# Tuning a helical minibinder for NapD

The starting design is a 68-residue minibinder whose first and third helices lie against the strands of its target, the chaperone NapD from Ferrimonas.

Starting design: HNLSPAERVAEARYNARKAPKFTHLLLVNGGYKGMSEKDKAELEAFMREIADKPGAEEFYRFYKAVNQ

NapD: MSNEYHIAALVVHCRAESRASVCEAITAMEGAEIHAATEEGKLVVTLERNNRVDLQTGMHALSALPGVLSASLTYHRVENLDELGENNG

All structures and binding changes here are computational predictions, not observations.

Helix 1 supplies most of the interface. Binder V9 and A12 rest on target Y5, P20 on target H35 and T46, and H24 on target A36. Binder R8, R13 and R17 form salt bridges with target E83, E48 and E33, respectively. In helix 3, E58 lies against target L73 and T74, and F59 makes a backbone hydrogen bond to that threonine.

Each design modifies the baseline, the best design so far, and only improvements are carried forward. Residues belong to the binder unless marked as target or NapD.

## H24Y

Problem: What happens when tyrosine replaces this helix 1 histidine?

Solution: Binding is predicted to weaken greatly. H24 rests on target A36, whereas the variant cannot be placed reliably. The larger ring may be hard to accommodate.

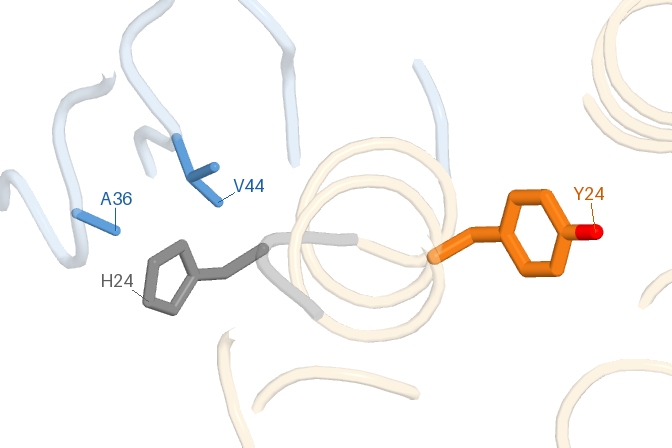
H24Y overlaid on the earlier pose near target A36 and V44, with the old side chain gray, the new one orange and target residues blue. In every panel, a dashed line is a polar contact in that particular model; the text follows the consensus of the predictions, so the two can differ.

## H24V

Problem: How does a small, branched valine fare there?

Solution: It makes a poorer predicted binder. Valine keeps target A36 and adds target V44, so lost contacts are not the explanation. Its modest helix propensity may contribute.

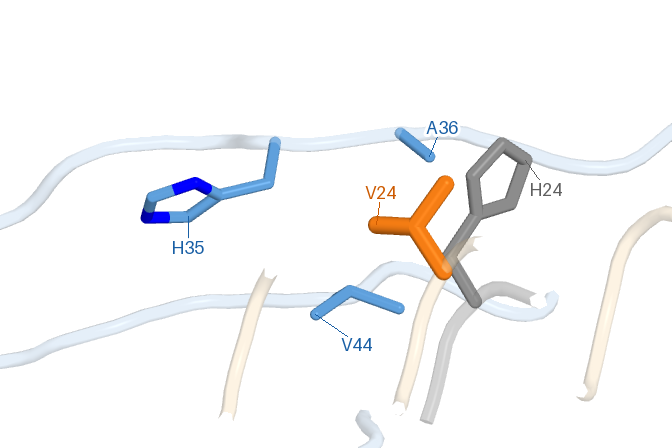
H24V beside target H35, A36 and V44.

## V9K

Problem: What does lysine do in place of valine early in helix 1?

Solution: It is predicted to strengthen binding, and V9K enters the baseline. Like valine, lysine lies against target Y5 and L81, while neighboring R8 gains contact with target E79 and a hydrogen bond to the backbone of target D82. Lysine suits helices and may help this segment settle.

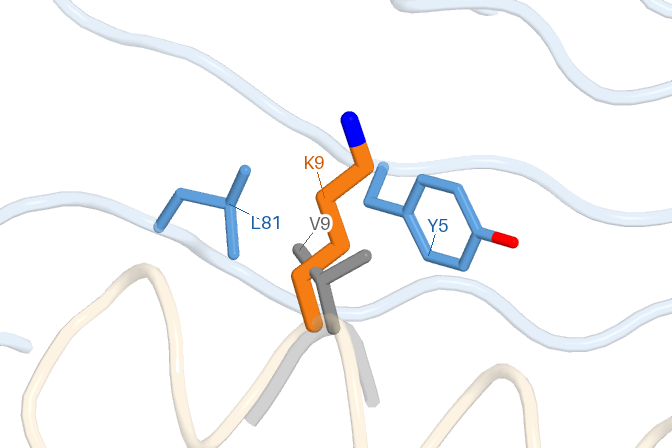
V9K beside target Y5 and L81.

## E58D+F59M

Problem: What follows from a shorter acid and a methionine in helix 3?

Solution: The result is a predicted loss. Position 58 still meets target L73 and T74, position 59 keeps its backbone hydrogen bond, and F62 gains target V11. These contacts do not explain the decline, and neither substitution is isolated.

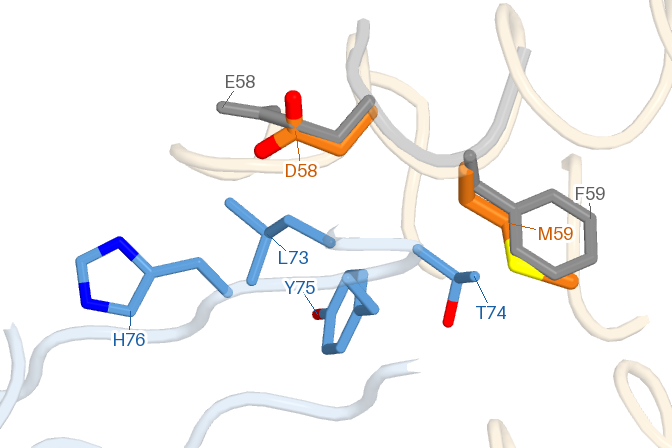
E58D+F59M along target L73 to H76.

## K9G+P54T

Problem: What if glycine enters helix 1 and threonine the loop before helix 3?

Solution: By the model, this design is far less likely to bind, and its placement is uncertain. Glycine removes the side chain that met target Y5 and L81, while P54 had only grazed target Y75 and H76. Either substitution could loosen the backbone.

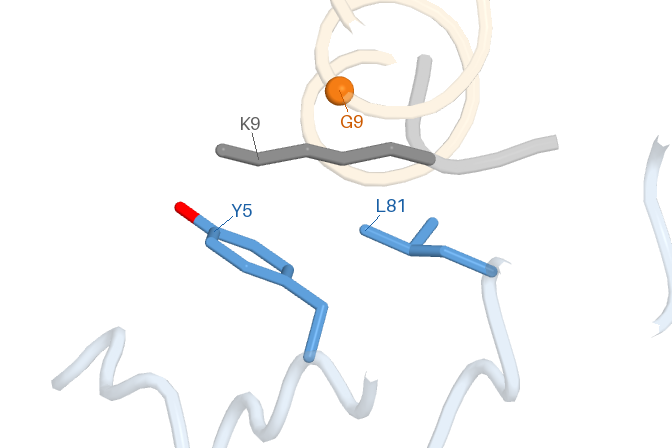
K9G near target Y5 and L81.

## P54I

Problem: How does replacing only the loop proline, with isoleucine, turn out?

Solution: The predicted loss is large, and no dependable binding arrangement emerges. Since P54 hardly reaches target Y75 and H76, its value probably lies in how its ring restricts the loop.

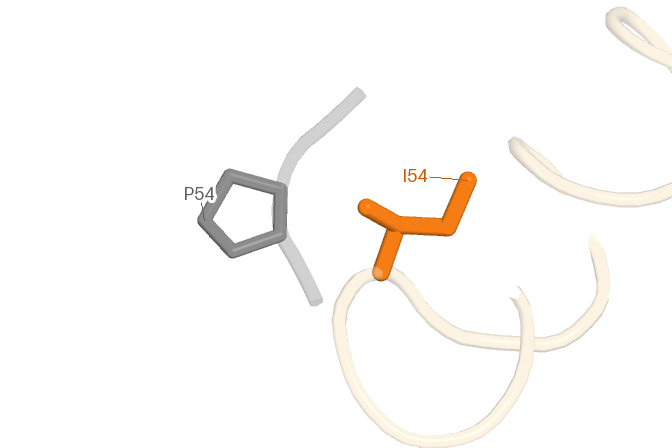
P54I overlaid on the earlier pose, with no target residue near enough to draw.

## A12Q

Problem: What comes of lengthening this helix 1 alanine to glutamine?

Solution: The design is a much poorer predicted binder. A12 fits against target Y5, R77 and E79, and glutamine loses the arginine. R8 also loses its hydrogen bond to target N80, and A16 leaves target Y75, suggesting that the extra bulk displaces the helix.

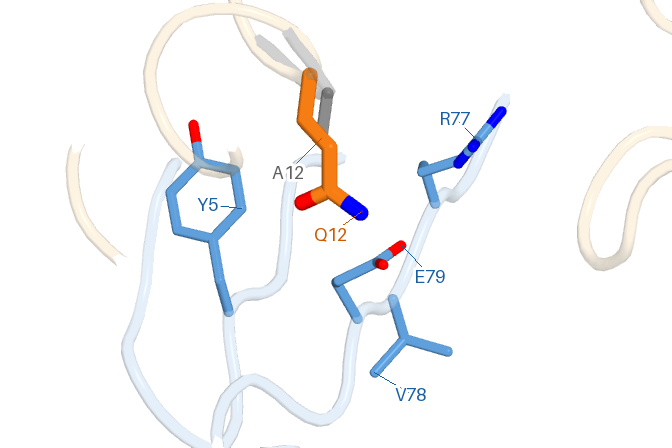
A12Q among target Y5, R77, V78 and E79.

## P20A+E58M

Problem: What do alanine in helix 1 and methionine in helix 3 do together?

Solution: They bring a predicted gain, and both join V9K in the baseline. M58 keeps target L73 and T74 and extends to target Y75 and H76. A20 retains target H35 but gives up target T46. Elsewhere, N15 gains target Y75, R13 shifts its packing from target Y5 and E48 to I7, and A12 loses target E79.

Methionine may cover the strand better than a charged glutamate, and removing proline may regularize helix 1, but the credit cannot be divided.

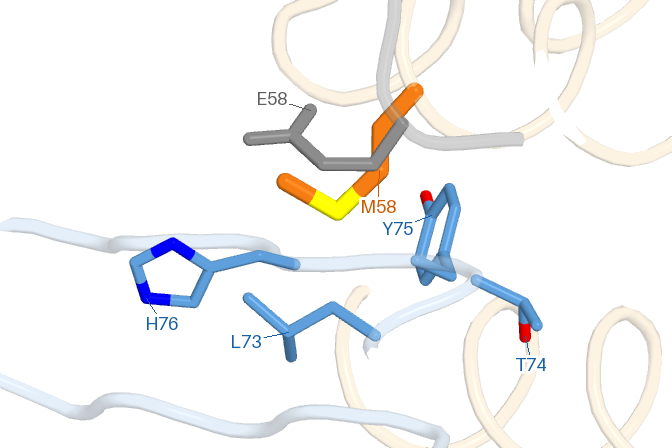
E58M along target L73 to H76.

## K9V+H24Y

Problem: What happens when valine returns to position 9 alongside tyrosine at 24?

Solution: The pair is predicted to weaken binding. V9 adds target L81 to the lysine's contact with target Y5, and Y24 reaches beyond target A36 to T38 and V44. More contact need not mean a better fit, and the earlier H24Y result makes tyrosine the likelier cause.

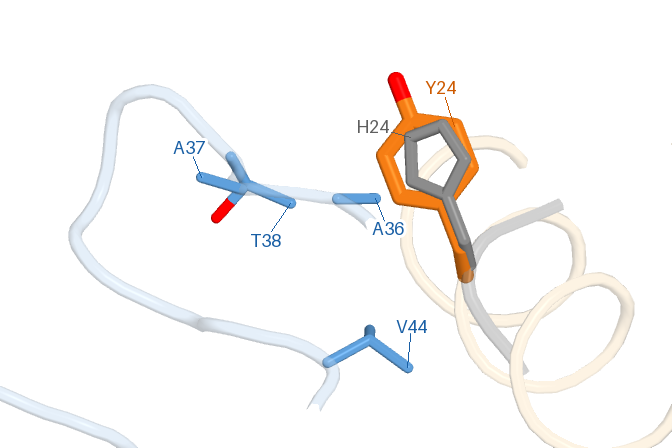
H24Y beside target A36, A37, T38 and V44.

## K9V+R61N

Problem: What if that valine is paired with asparagine in helix 3?

Solution: Predicted binding is about the same, so the baseline stands. V9 again touches target Y5 and L81, and position 61 has no lasting target contact before or after. Lysine's earlier advantage may depend on context, or R61N may offset its removal.

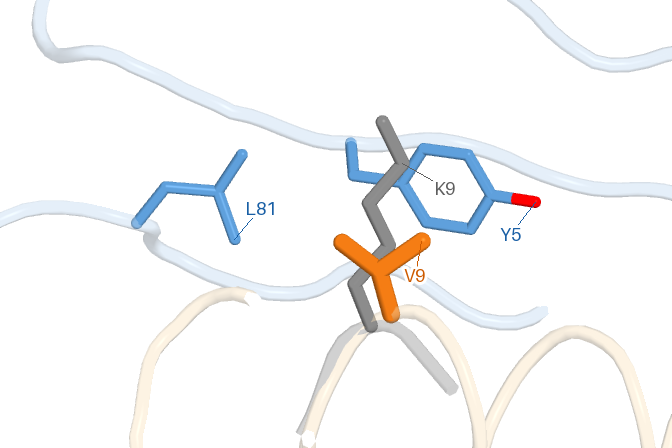
K9V beside target Y5 and L81.

## A20E+L27P

Problem: How does helix 1 respond to a glutamate and a proline?

Solution: Binding becomes far less likely, by the model, which finds no convincing placement. Previously A20 met target H35 and L27 met target V11. Proline could disrupt the helix, and glutamate could force charge into a tight space.

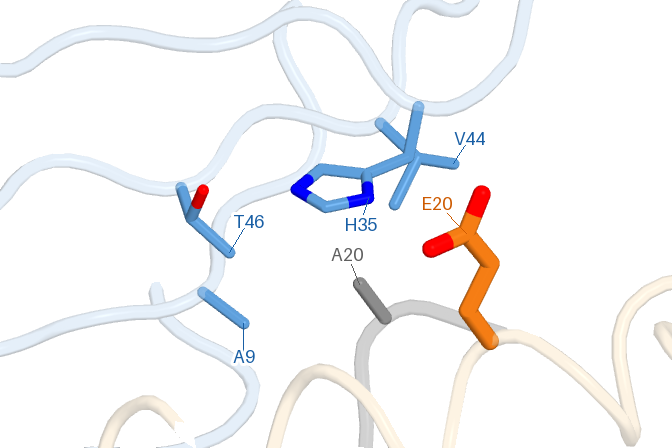
A20E overlaid on the earlier pose near target A9, H35, V44 and T46.

## P54L

Problem: What does leucine do in place of the loop proline?

Solution: It is predicted to weaken binding sharply. Leucine leans on target Y75 and R77, which proline only skimmed, and L27 gains target K42. However, target R77 loses its salt bridge with E11 and its contact with A12, and R8 loses packing against target E79. A reshaped loop may disturb helix 1's grip.

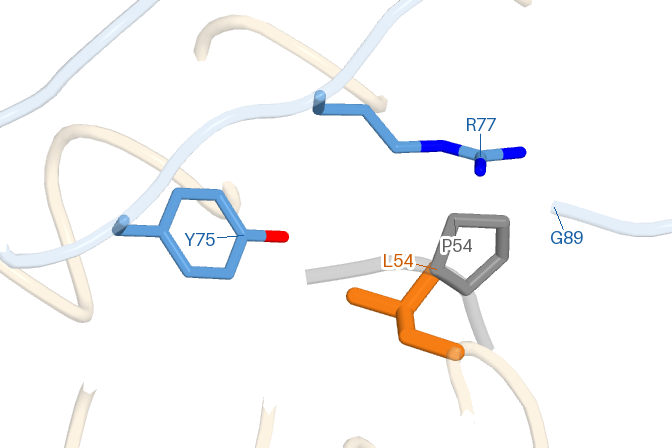
P54L near target Y75, R77 and G89.

## R48E

Problem: What is the effect of reversing a charge in helix 2?

Solution: Predicted binding is essentially unchanged, and R48 stays. Neither side chain steadily engages NapD, which probably explains the tolerance.

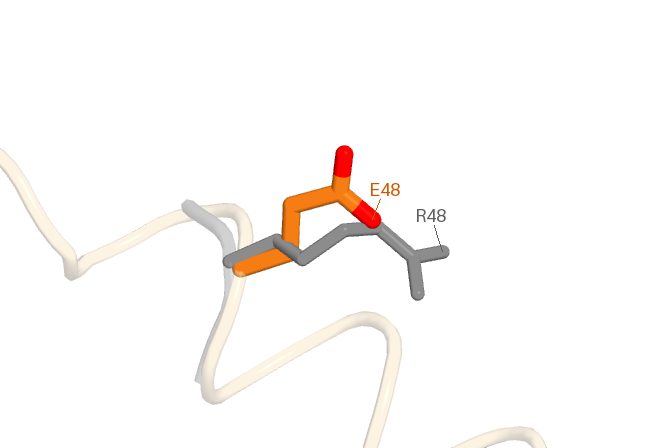
R48E, with no target residue near enough to draw.

## H24F+G55Y

Problem: How do aromatic substitutions in helix 1 and the loop fare together?

Solution: They yield a poorer predicted binder. F24 keeps target A36 and adds target T38 and V44. Where glycine brushed the surface, Y55 lies against target Y75 and R77, hydrogen bonding to the latter. F46 gains target Y75, but N15 loses it, and R8 loses packing against target E79. The new contacts may come at the expense of better ones.

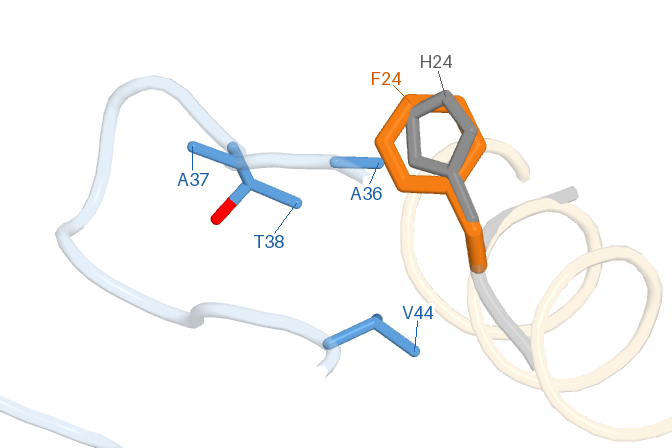
H24F beside target A36, A37, T38 and V44.

## A20I

Problem: What happens when this helix 1 alanine grows to isoleucine?

Solution: A large predicted loss follows. Alanine meets only target H35, while isoleucine also reaches target A9, V44 and T46. H24 gains target V44, but E11 loses its salt bridge to target R77. Although the patch is partly hydrophobic, the branched side chain may wedge the helix out of position.

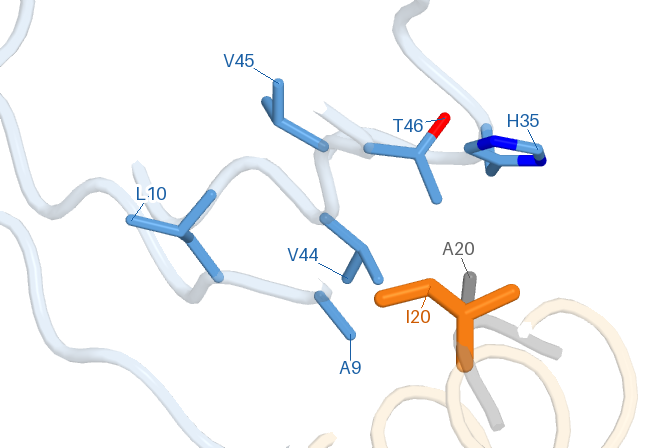
A20I among target A9, H35, V44 and T46.

## K53W+P54Q

Problem: What do tryptophan and glutamine do side by side in the loop?

Solution: The design is less likely to bind, by the model. W53 rests on target R77, which lysine scarcely reached, while Q54 makes no persistent contact. The decline fits the other P54 replacements, though it is smaller and neither substitution is isolated.

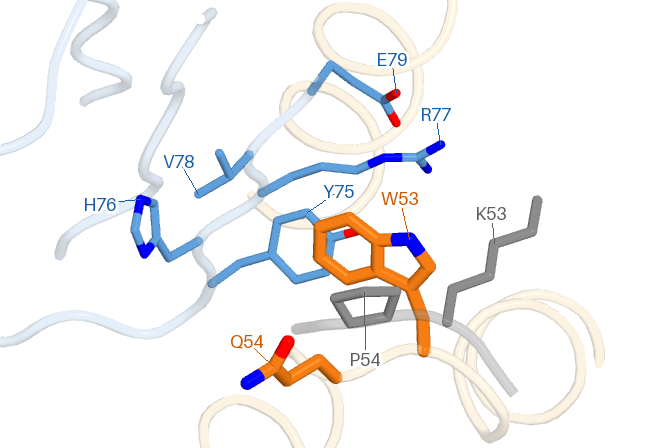
K53W+P54Q near target Y75 to E79.

## K9Y

Problem: How does an aromatic ring fare at position 9 of helix 1?

Solution: Predicted binding holds about level, and K9 stays. Both side chains lie against target Y5, suggesting that a positive charge is not essential here.

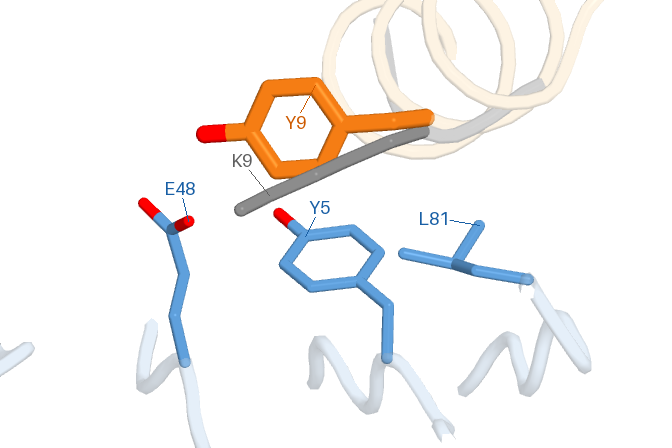
K9Y near target Y5, E48 and L81.

## P5M+F59Q

Problem: What results from methionine early in helix 1 and glutamine in helix 3?

Solution: Binding is predicted to weaken greatly. M5 keeps proline's contact with target L81, and Q59 keeps the backbone hydrogen bond while packing against target L73 and T74. G55 and E57 gain backbone hydrogen bonds to target V78 and H76, but E11 and A12 lose target R77, and N15 loses target Y75. Removing phenylalanine may rearrange the helices, though P5M could also contribute.

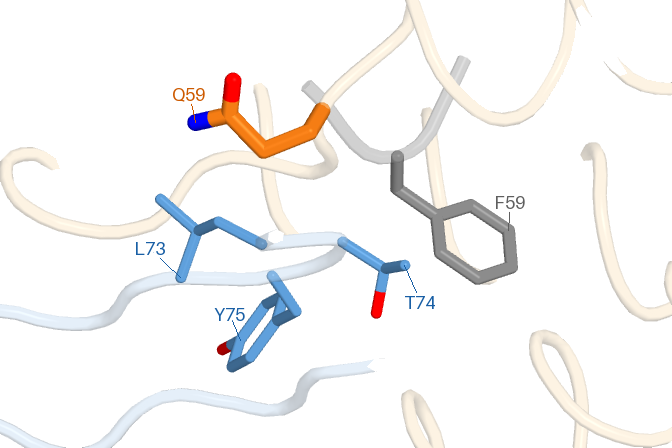
F59Q beside target L73, T74 and Y75.

## V9K+P20A+E58M

The best design overall carries these three substitutions and is a far better predicted binder than the start, with a confidently modelled interface.

Final design: HNLSPAERKAEARYNARKAAKFTHLLLVNGGYKGMSEKDKAELEAFMREIADKPGAEMFYRFYKAVNQ

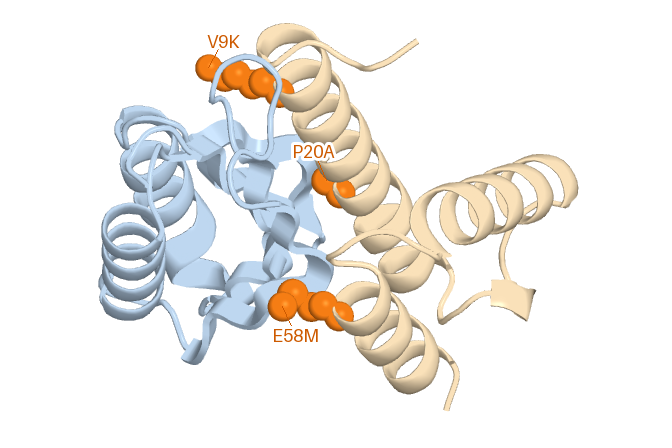
The final complex, with NapD pale blue, the binder pale orange and the side chains changed by V9K+P20A+E58M as orange spheres.

## What NapD wants from a binder

The predictions favor a helix lying close against NapD's strands, with small side chains facing them: A12 at target Y5 and R77, A16 at target I7 and Y75, and A20 at target H35. Complementary charges flank these, with R8, E11, R13 and R17 pairing with target E79, R77, E48 and E33, respectively, though none was varied. Position 9 accepts lysine, tyrosine or apparently valine against target Y5. At position 24, histidine fares best of the residues tried.

In helix 3, the favored design spreads a flexible, hydrophobic M58 along target L73 to H76 and keeps F59, whose backbone bonds to target T74. The preceding loop appears to need P54 for its shape.

The predictions argue against bulk at positions 12 and 20, larger rings at 24 and replacing P54. Less directly, they discourage adding glycine or proline within helix 1. Extra contacts are not enough in themselves, especially when helix 1 loses its hold around target Y75, R77 and E79.